A nanobody against a Paenibacillus DUF3024 protein

The surface our nanobody covers is a patch of strands and neighbouring loops, including the C-terminal tail, on a DUF3024 domain-containing protein from Paenibacillus. It mixes charged and aromatic side chains with exposed backbone.

Here is the target: MDDFTKKRIQKIMDHYTENAVPEHVKSQMKISYKIRGNHVTLIEERQAFQSDKWVQLPVAQFRMDEKVWKVYWQDSKGKWYYIDDIDPNEDFETQLKIVDEGHNGMFWG

And here is the starting nanobody: EVQLVESGGGLVQPGGSLRLSCTASGMKSRIETMGWYRQAPGNQRELAATINFDGRTNYADSVKGRFTISRDKNTVYLQMNSLKPEDTAVYYCHLTLLRRDGSLSSYWGQGTQVTVSS

Modelled complex:
């Protein structure tokens, strides 16, 4: 993606991840993201049970394809699949909202 | 709303096997723990097996080596081998969610009957 679009996505995701959980929760759980090429990966990080290690749990991946954002879901083996019942959309924030709301438990399971 | 759909119960002879499954839907927060509790007539509900979000398992001593819990995303499975009459109970799927405010919420399935009898 071009530098202008990347900077806009970074601003959206910085705001989203900073405000995803209350400050007192951030020692247990945080939301982060990674951008690689045309892919934006939303990640949940949680402290492992009875451990000081942090576990990264991919939530969703947004892929830009010809000016539209497609939403991908990761299976238990780590493979990403396009989600047919979420229409591609030019508006990244619309796609982020769908994922944030869980899509019937698909993303937060 | 959060829903738990259980299946796999039934009648089996001692030494037999059953596989329970439970699928969760409607969550808006991350699964912390999924598992199975069981309740025999006249007894309190007790833990049988649980699996945490990081894959760690916990088993009651009475089922260790015979039961195996596993999870694939929103679905948890309990493989029950070498079943004994003492395993006769209603088995309840249990789900805990870690909400974004740091609180835990708890949900129970309707229960599925497992009967081990000759």
């Amino acid at each position: 993606m071009d530098d202008f679009t990347k900077k806009r996505i970074q601003k959206i995701m910085d705001h989203y991840t900073e405000n995803a959980v209350p400050e007192h929760v951030k020692s247990q759980m945080k939301i982060s993201y990674k951008i690689r090429g045309n892919h934006v990966t939303l990640i949940e990080e949680r402290q492992a049970f009875q451990s000081d290690k942090w576990v990264q749990l991919p939530v969703a991946q947004f892929r830009m394809d010809e000016k539209v954002w497609k939403v991908y879901w990761q299976d238990s083996k780590g493979k990403w699949y396009y989600i047919d019942d979420i229409d591609p959309n030019e508006d990244f924030e619309t796609q982020l909202k769908i994922v944030d709301e869980g899509h019937n438990g698909m993303f937060w399971g | 709303e959060v829903q738990l759909v259980e299946s796999g119960g039934g009648l089996v002879q001692p030494g037999g096997s059953l596989r329970l499954s439970c699928t969760a839907s409607g969550m808006k927060s991350r699964i912390e723990t999924m598992g199975w509790y069981r309740q025999a007539p006249g007894n309190q509900r007790e833990l049988a097996a649980t699996i945490n979000f990081d894959g760690r398992t916990n088993y009651a001593d009475s089922v260790k080596g015979r039961f195996t819990i596993s999870r694939d995303k929103n679905t948890v499975y309990l493989q029950m081998n070498s079943l004994k009459p003492e395993d006769t109970a209603v088995y309840y799927c249990h789900l805990t969610l870690l909400r974004r405010d740091g609180s835990l919420s708890s949900y129970w399935g309707q229960g599925t009957q497992v009967t081990v009898s000759s």

Numbering runs sequentially along each chain, with no antibody scheme. Every structure and binding effect we discuss is a computed estimate that only experiments could confirm. Each step makes two substitutions in the parent, our best design so far, and substitutions always refer to the nanobody.

Step 1. R30K/E32A, both in CDR1, is predicted to be damaging. In the parent, R30 forms a salt bridge with target E44 and hydrogen bonds to the target backbone at L57, P58, F107 and G109, while E32 pairs with target R46. Lysine instead reaches the backbone of target S76, alanine finds no steady partner, and the pose shifts. Keeping a positive charge does not preserve the arginine's network here.

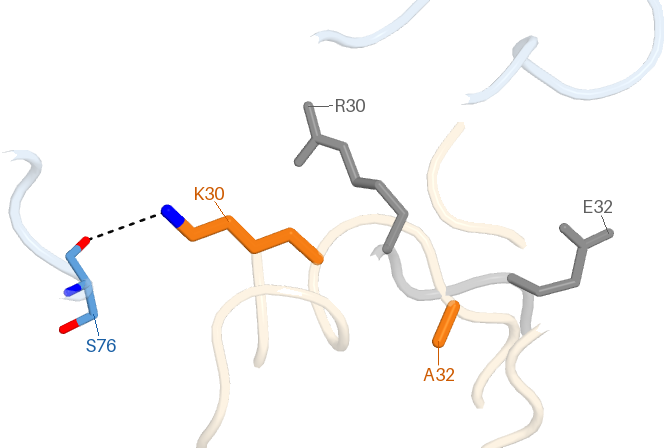
R30K/E32A near target S76, with the old binder laid onto the new pose; old side chains are gray, new ones orange and target residues blue. Throughout, dashed lines are the polar contacts of just the one model drawn; the text counts only contacts that most of the models share.

Step 2. G26L/R100S is predicted to be severely damaging. The parent's G26, in CDR1, bonds backbone to backbone with target N104. Its R100, in CDR3, pairs with target D100 and lies against target M29 and W108. Serine lacks that reach and charge, and leucine may crowd the backbone contact, but no reliable pose emerges to check either idea.

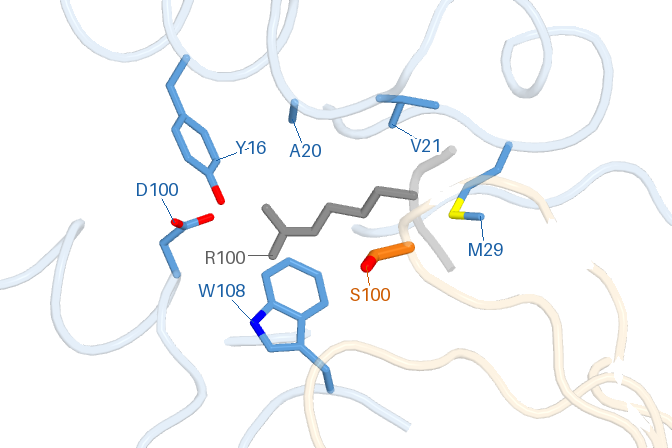
R100S beside target M29, D100 and W108.

Step 3. For R30L/L98V, the prediction is again heavy damage. Leucine cannot supply R30's side-chain hydrogen bonds, and valine shortens a CDR3 residue that rested on target M29 and R46. The complex cannot be modelled with confidence, so these explanations remain inferences.

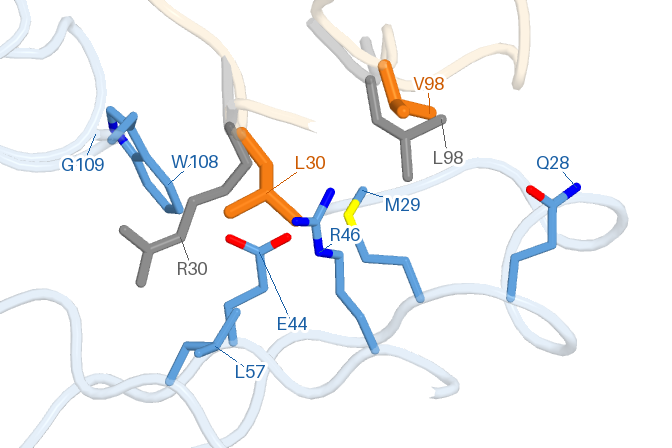
R30L/L98V laid onto the earlier pose, near target M29, E44, R46 and W108.

Step 4. G26P/R100K is also predicted to be very damaging. Proline restricts the backbone and removes its amide hydrogen where glycine bonded to target N104. Lysine keeps the charge that suits target D100 but lacks arginine's flat guanidinium group. With no dependable pose, we cannot divide the blame.

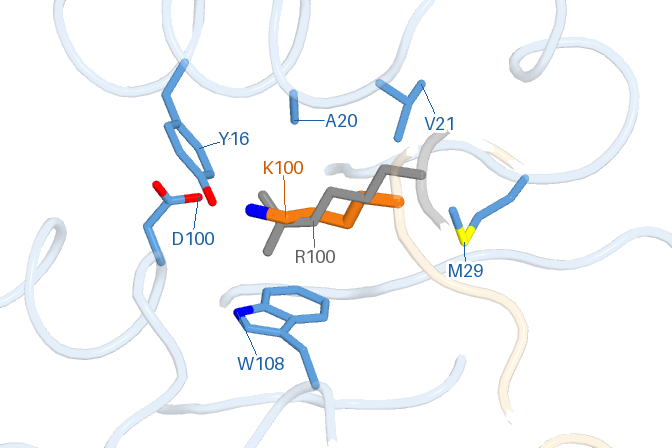
R100K beside target M29, D100 and W108.

Step 5. Next comes M27H/R30Q in CDR1, predicted to be damaging. Methionine sat against target G105, which histidine only grazes. Glutamine still touches target E44 and W108, but it has no salt bridge and keeps only the G109 bond out of R30's backbone network. That loss is a plausible cause.

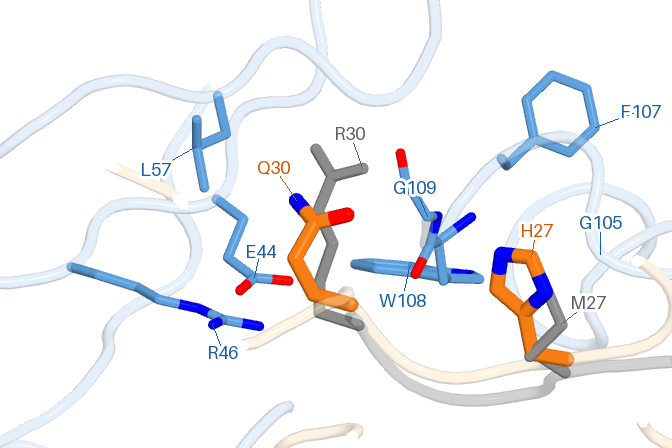
M27H/R30Q among target E44, R46, G105, W108 and G109.

Step 6. D54I/L98I comes out as damaging in the prediction. In CDR2, position 54 trades a faint touch on target F49 for packing against target V55. Isoleucine at 98 keeps target R46 but loses target M29, so the new hydrophobic contact may not make up for the old one.

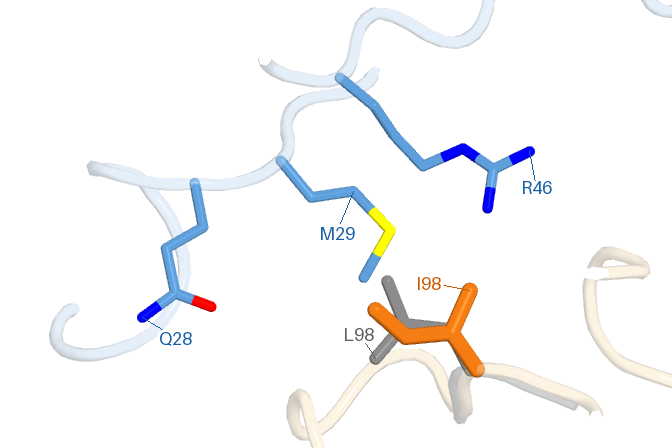
L98I with target Q28, M29 and R46.

Step 7. I31E/R56K is predicted to be strongly damaging, and no trustworthy pose results. In CDR1, I31 rested on target G109, the last residue of the sequence shown, where a glutamate could be repelled by the terminal carboxylate. In CDR2, R56 lay against target F49, and lysine may cover that ring less well.

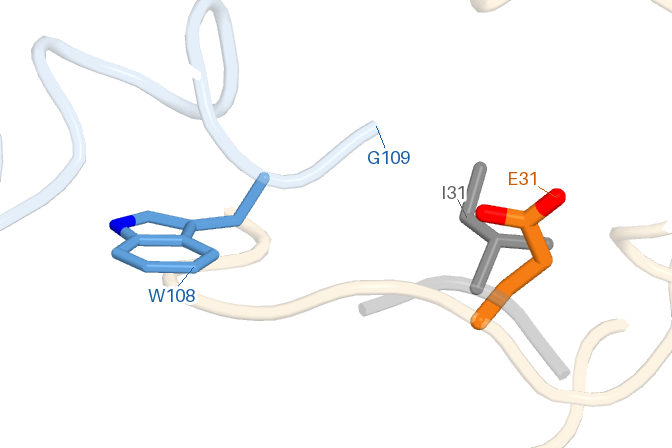
I31E laid onto the earlier pose, near target W108 and G109.

Step 8. The CDR2 pair N52Y/D54I is predicted to be damaging. Neither asparagine nor tyrosine at 52 holds a steady contact, and I54 merely brushes target F49 and V55. The nanobody's R56 loses its packing on F49, which suggests an indirect cost to the loop.

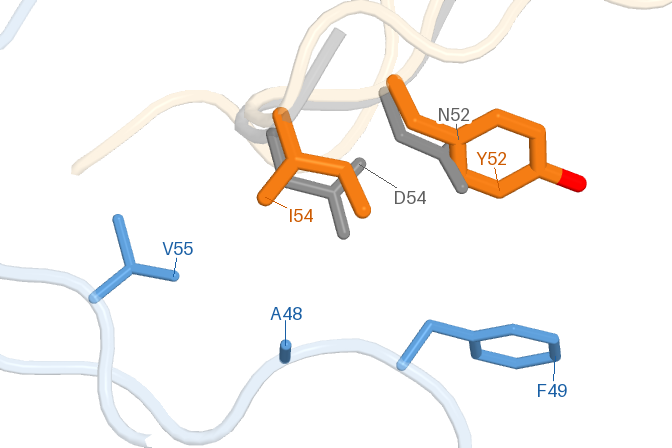
N52Y/D54I near target A48, F49 and V55.

Step 9. With E32Q/R100M, the predicted damage is large. Glutamine reduces the salt bridge with target R46 to a hydrogen bond. Methionine packs against target M29 and I31 but gives up target D100 and W108. Two ion pairs vanish together, and neutral contacts apparently do not replace them.

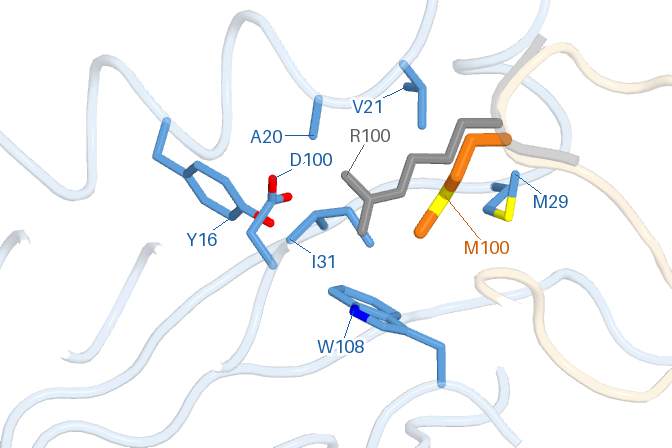
R100M among target M29, I31, D100 and W108.

Step 10. K28I/L98I is predicted to be severely damaging. In CDR1, K28 lightly touched target E101 and W108, whereas isoleucine settles on target S76. This time I98 retains both target M29 and R46. Although CDR3 gains hydrogen bonds, the nanobody's M27, R30 and I31 each lose a contact, so a disturbed CDR1 is a likely explanation.

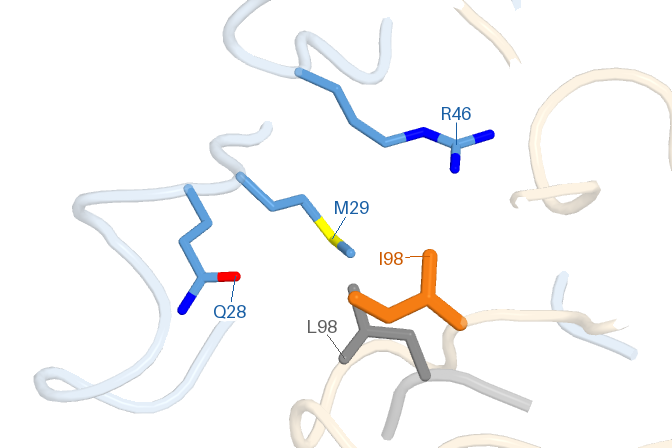
L98I beside target Q28, M29 and R46.

Step 11. R30F/R100K proves damaging in the model. Phenylalanine lies against target E44 and W108 but offers none of arginine's polar bonds. K100 preserves the salt bridge to target D100 while losing the packing on target M29 and W108. Each replacement does only part of an arginine's job.

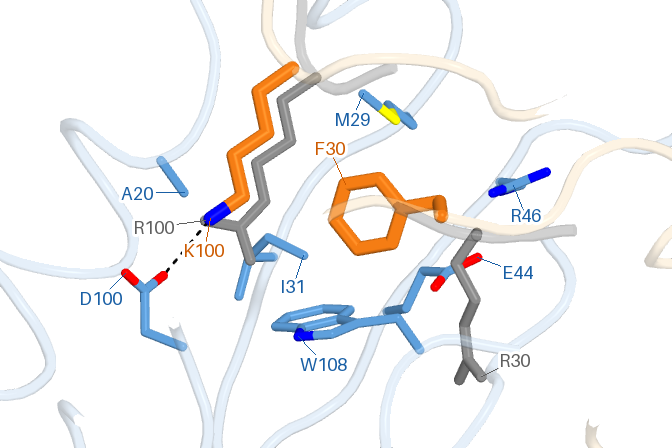
R30F/R100K among target M29, E44, D100 and W108.

Step 12. G26F/R30D is predicted to be damaging as well. Phenylalanine loses the backbone bond to target N104 and only skims target G105 and M106. Aspartate puts a negative charge beside target E44, presumably turning attraction into repulsion. The pose shifts, and the nanobody's M27 and I31 lose their packing.

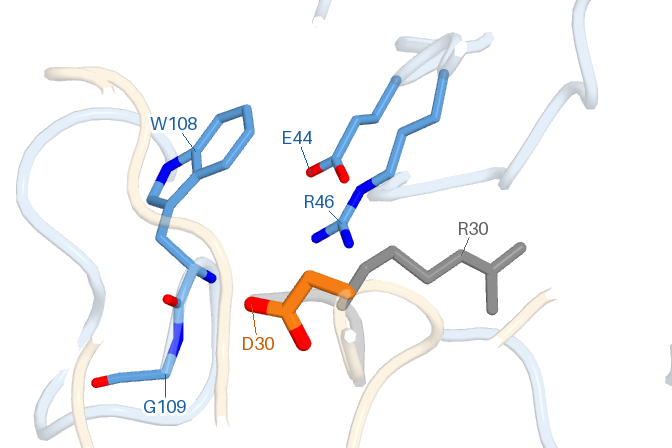
R30D near target E44, R46, W108 and G109, with the old binder laid onto the new pose.

Step 13. N52Y/L98F is predicted to be advantageous. Phenylalanine keeps leucine's contacts with target M29 and R46 and extends to target V25 and Q28, although the nanobody's I31 loses its backbone bond to R46. Y52 still has no steady partner. The broader packing at 98 is an attractive explanation, but we have not isolated it. Both substitutions carry forward into the new parent.

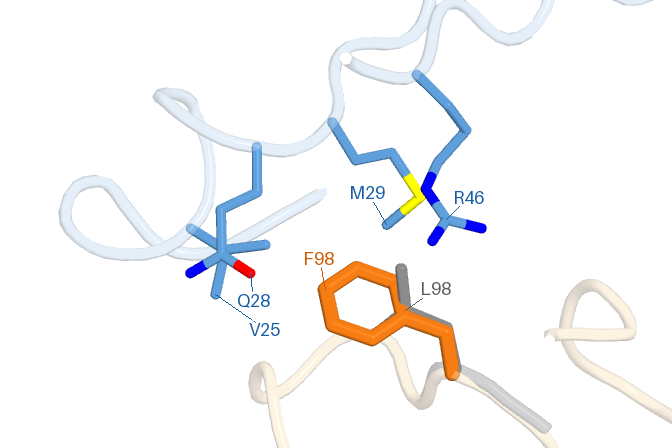
L98F with target V25, Q28, M29 and R46.

Step 14. The prediction for M27H/F98Q is advantageous too. Where methionine simply rested on target G105, H27 now hydrogen bonds to its backbone and also packs against target W108. The nanobody's K28 gains target E101, and its R30 gains target R46. Q98 keeps only R46, so an aromatic ring is evidently optional there. Histidine made no such bonds alongside R30Q in step 5, suggesting that it depends on its surroundings. This design, which retains Y52, becomes the parent.

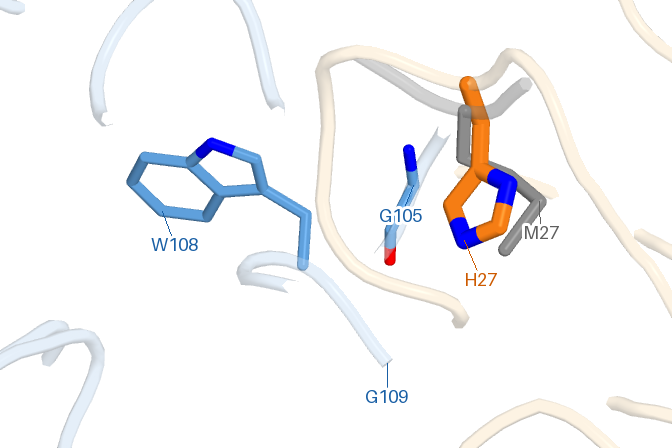
M27H against target G105, W108 and G109.

Step 15. G26Y/I31L is predicted to be highly damaging. Tyrosine loses glycine's bonds to target N104. Leucine loses the packing on target G109 and a backbone bond that this parent's I31 makes with target W108. The pose moves and H27 loses its packing, so CDR1 seems to have slipped off the target's tail.

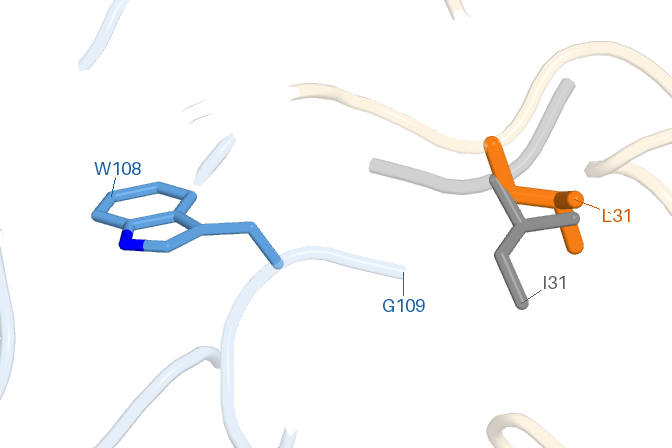
I31L near target W108 and G109.

Step 16. G26T/S29L likewise brings severe predicted damage. T26 makes no lasting contact, so the bonds to target N104 are gone. In CDR1, S29 hardly touched target W108, while leucine lands on target G105. The pose shifts and H27 moves from G105 to target W73, as though the larger side chains had displaced the loop.

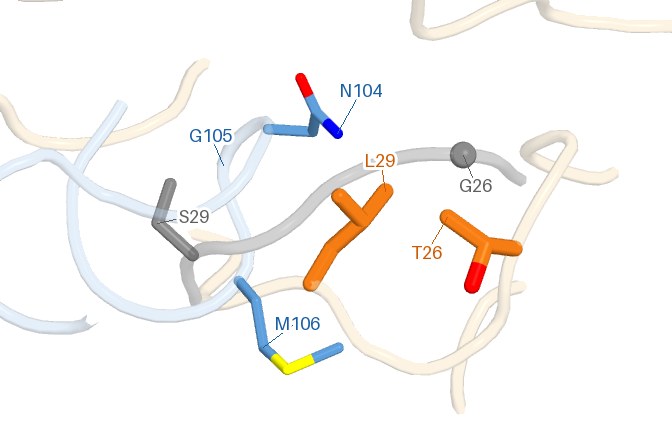
G26T/S29L near target N104, G105 and M106, with the old binder laid onto the new pose.

Step 17. S29D/E32G is predicted to be very damaging. Aspartate introduces a charge near target W108, and glycine removes the salt bridge to target R46 while probably loosening CDR1. No convincing pose remains to tell us which matters more.

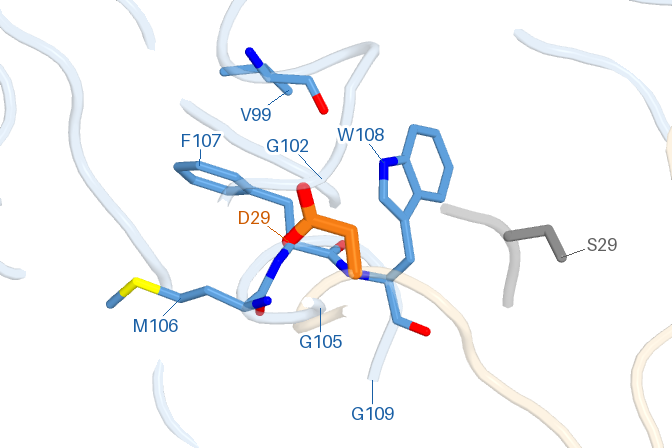
S29D laid onto the earlier pose, near target G105, F107, W108 and G109.

Our best design is the one from step 14, which differs from the start by M27H/N52Y/L98Q. It is predicted to bind far better than the start, with a confidently modelled interface.

Its sequence is: EVQLVESGGGLVQPGGSLRLSCTASGHKSRIETMGWYRQAPGNQRELAATIYFDGRTNYADSVKGRFTISRDKNTVYLQMNSLKPEDTAVYYCHLTLQRRDGSLSSYWGQGTQVTVSS

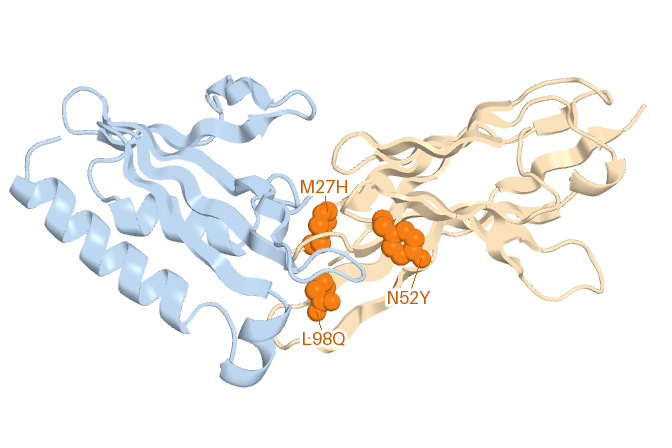
The final complex, with the target pale blue, the binder pale orange and side chains that differ from the start as orange spheres.

So what does this target want? Because substitutions came in pairs, we read patterns across steps. The predictions favor a CDR1 that lies closely along the target's tail: glycine at 26 bonding to N104, histidine at 27 on G105 and W108, a small serine at 29, and isoleucine at 31 on G109. They also favor three charged nanobody residues: R30 for target E44 and nearby backbone, E32 for target R46, and R100 for target D100 and W108. Position 98 accommodates phenylalanine or glutamine against target R46. Nanobody R56 covers target F49, and framework residues 72 to 74, never varied, add further contacts.

The predictions argue against any side chain tried in place of G26, beta-branched residues at 98, isoleucine at 54, and removing the charge at 32. They also discourage replacing the arginines at 30 and 100, even with lysine, probably because this surface uses their charge, hydrogen bonding and packing together.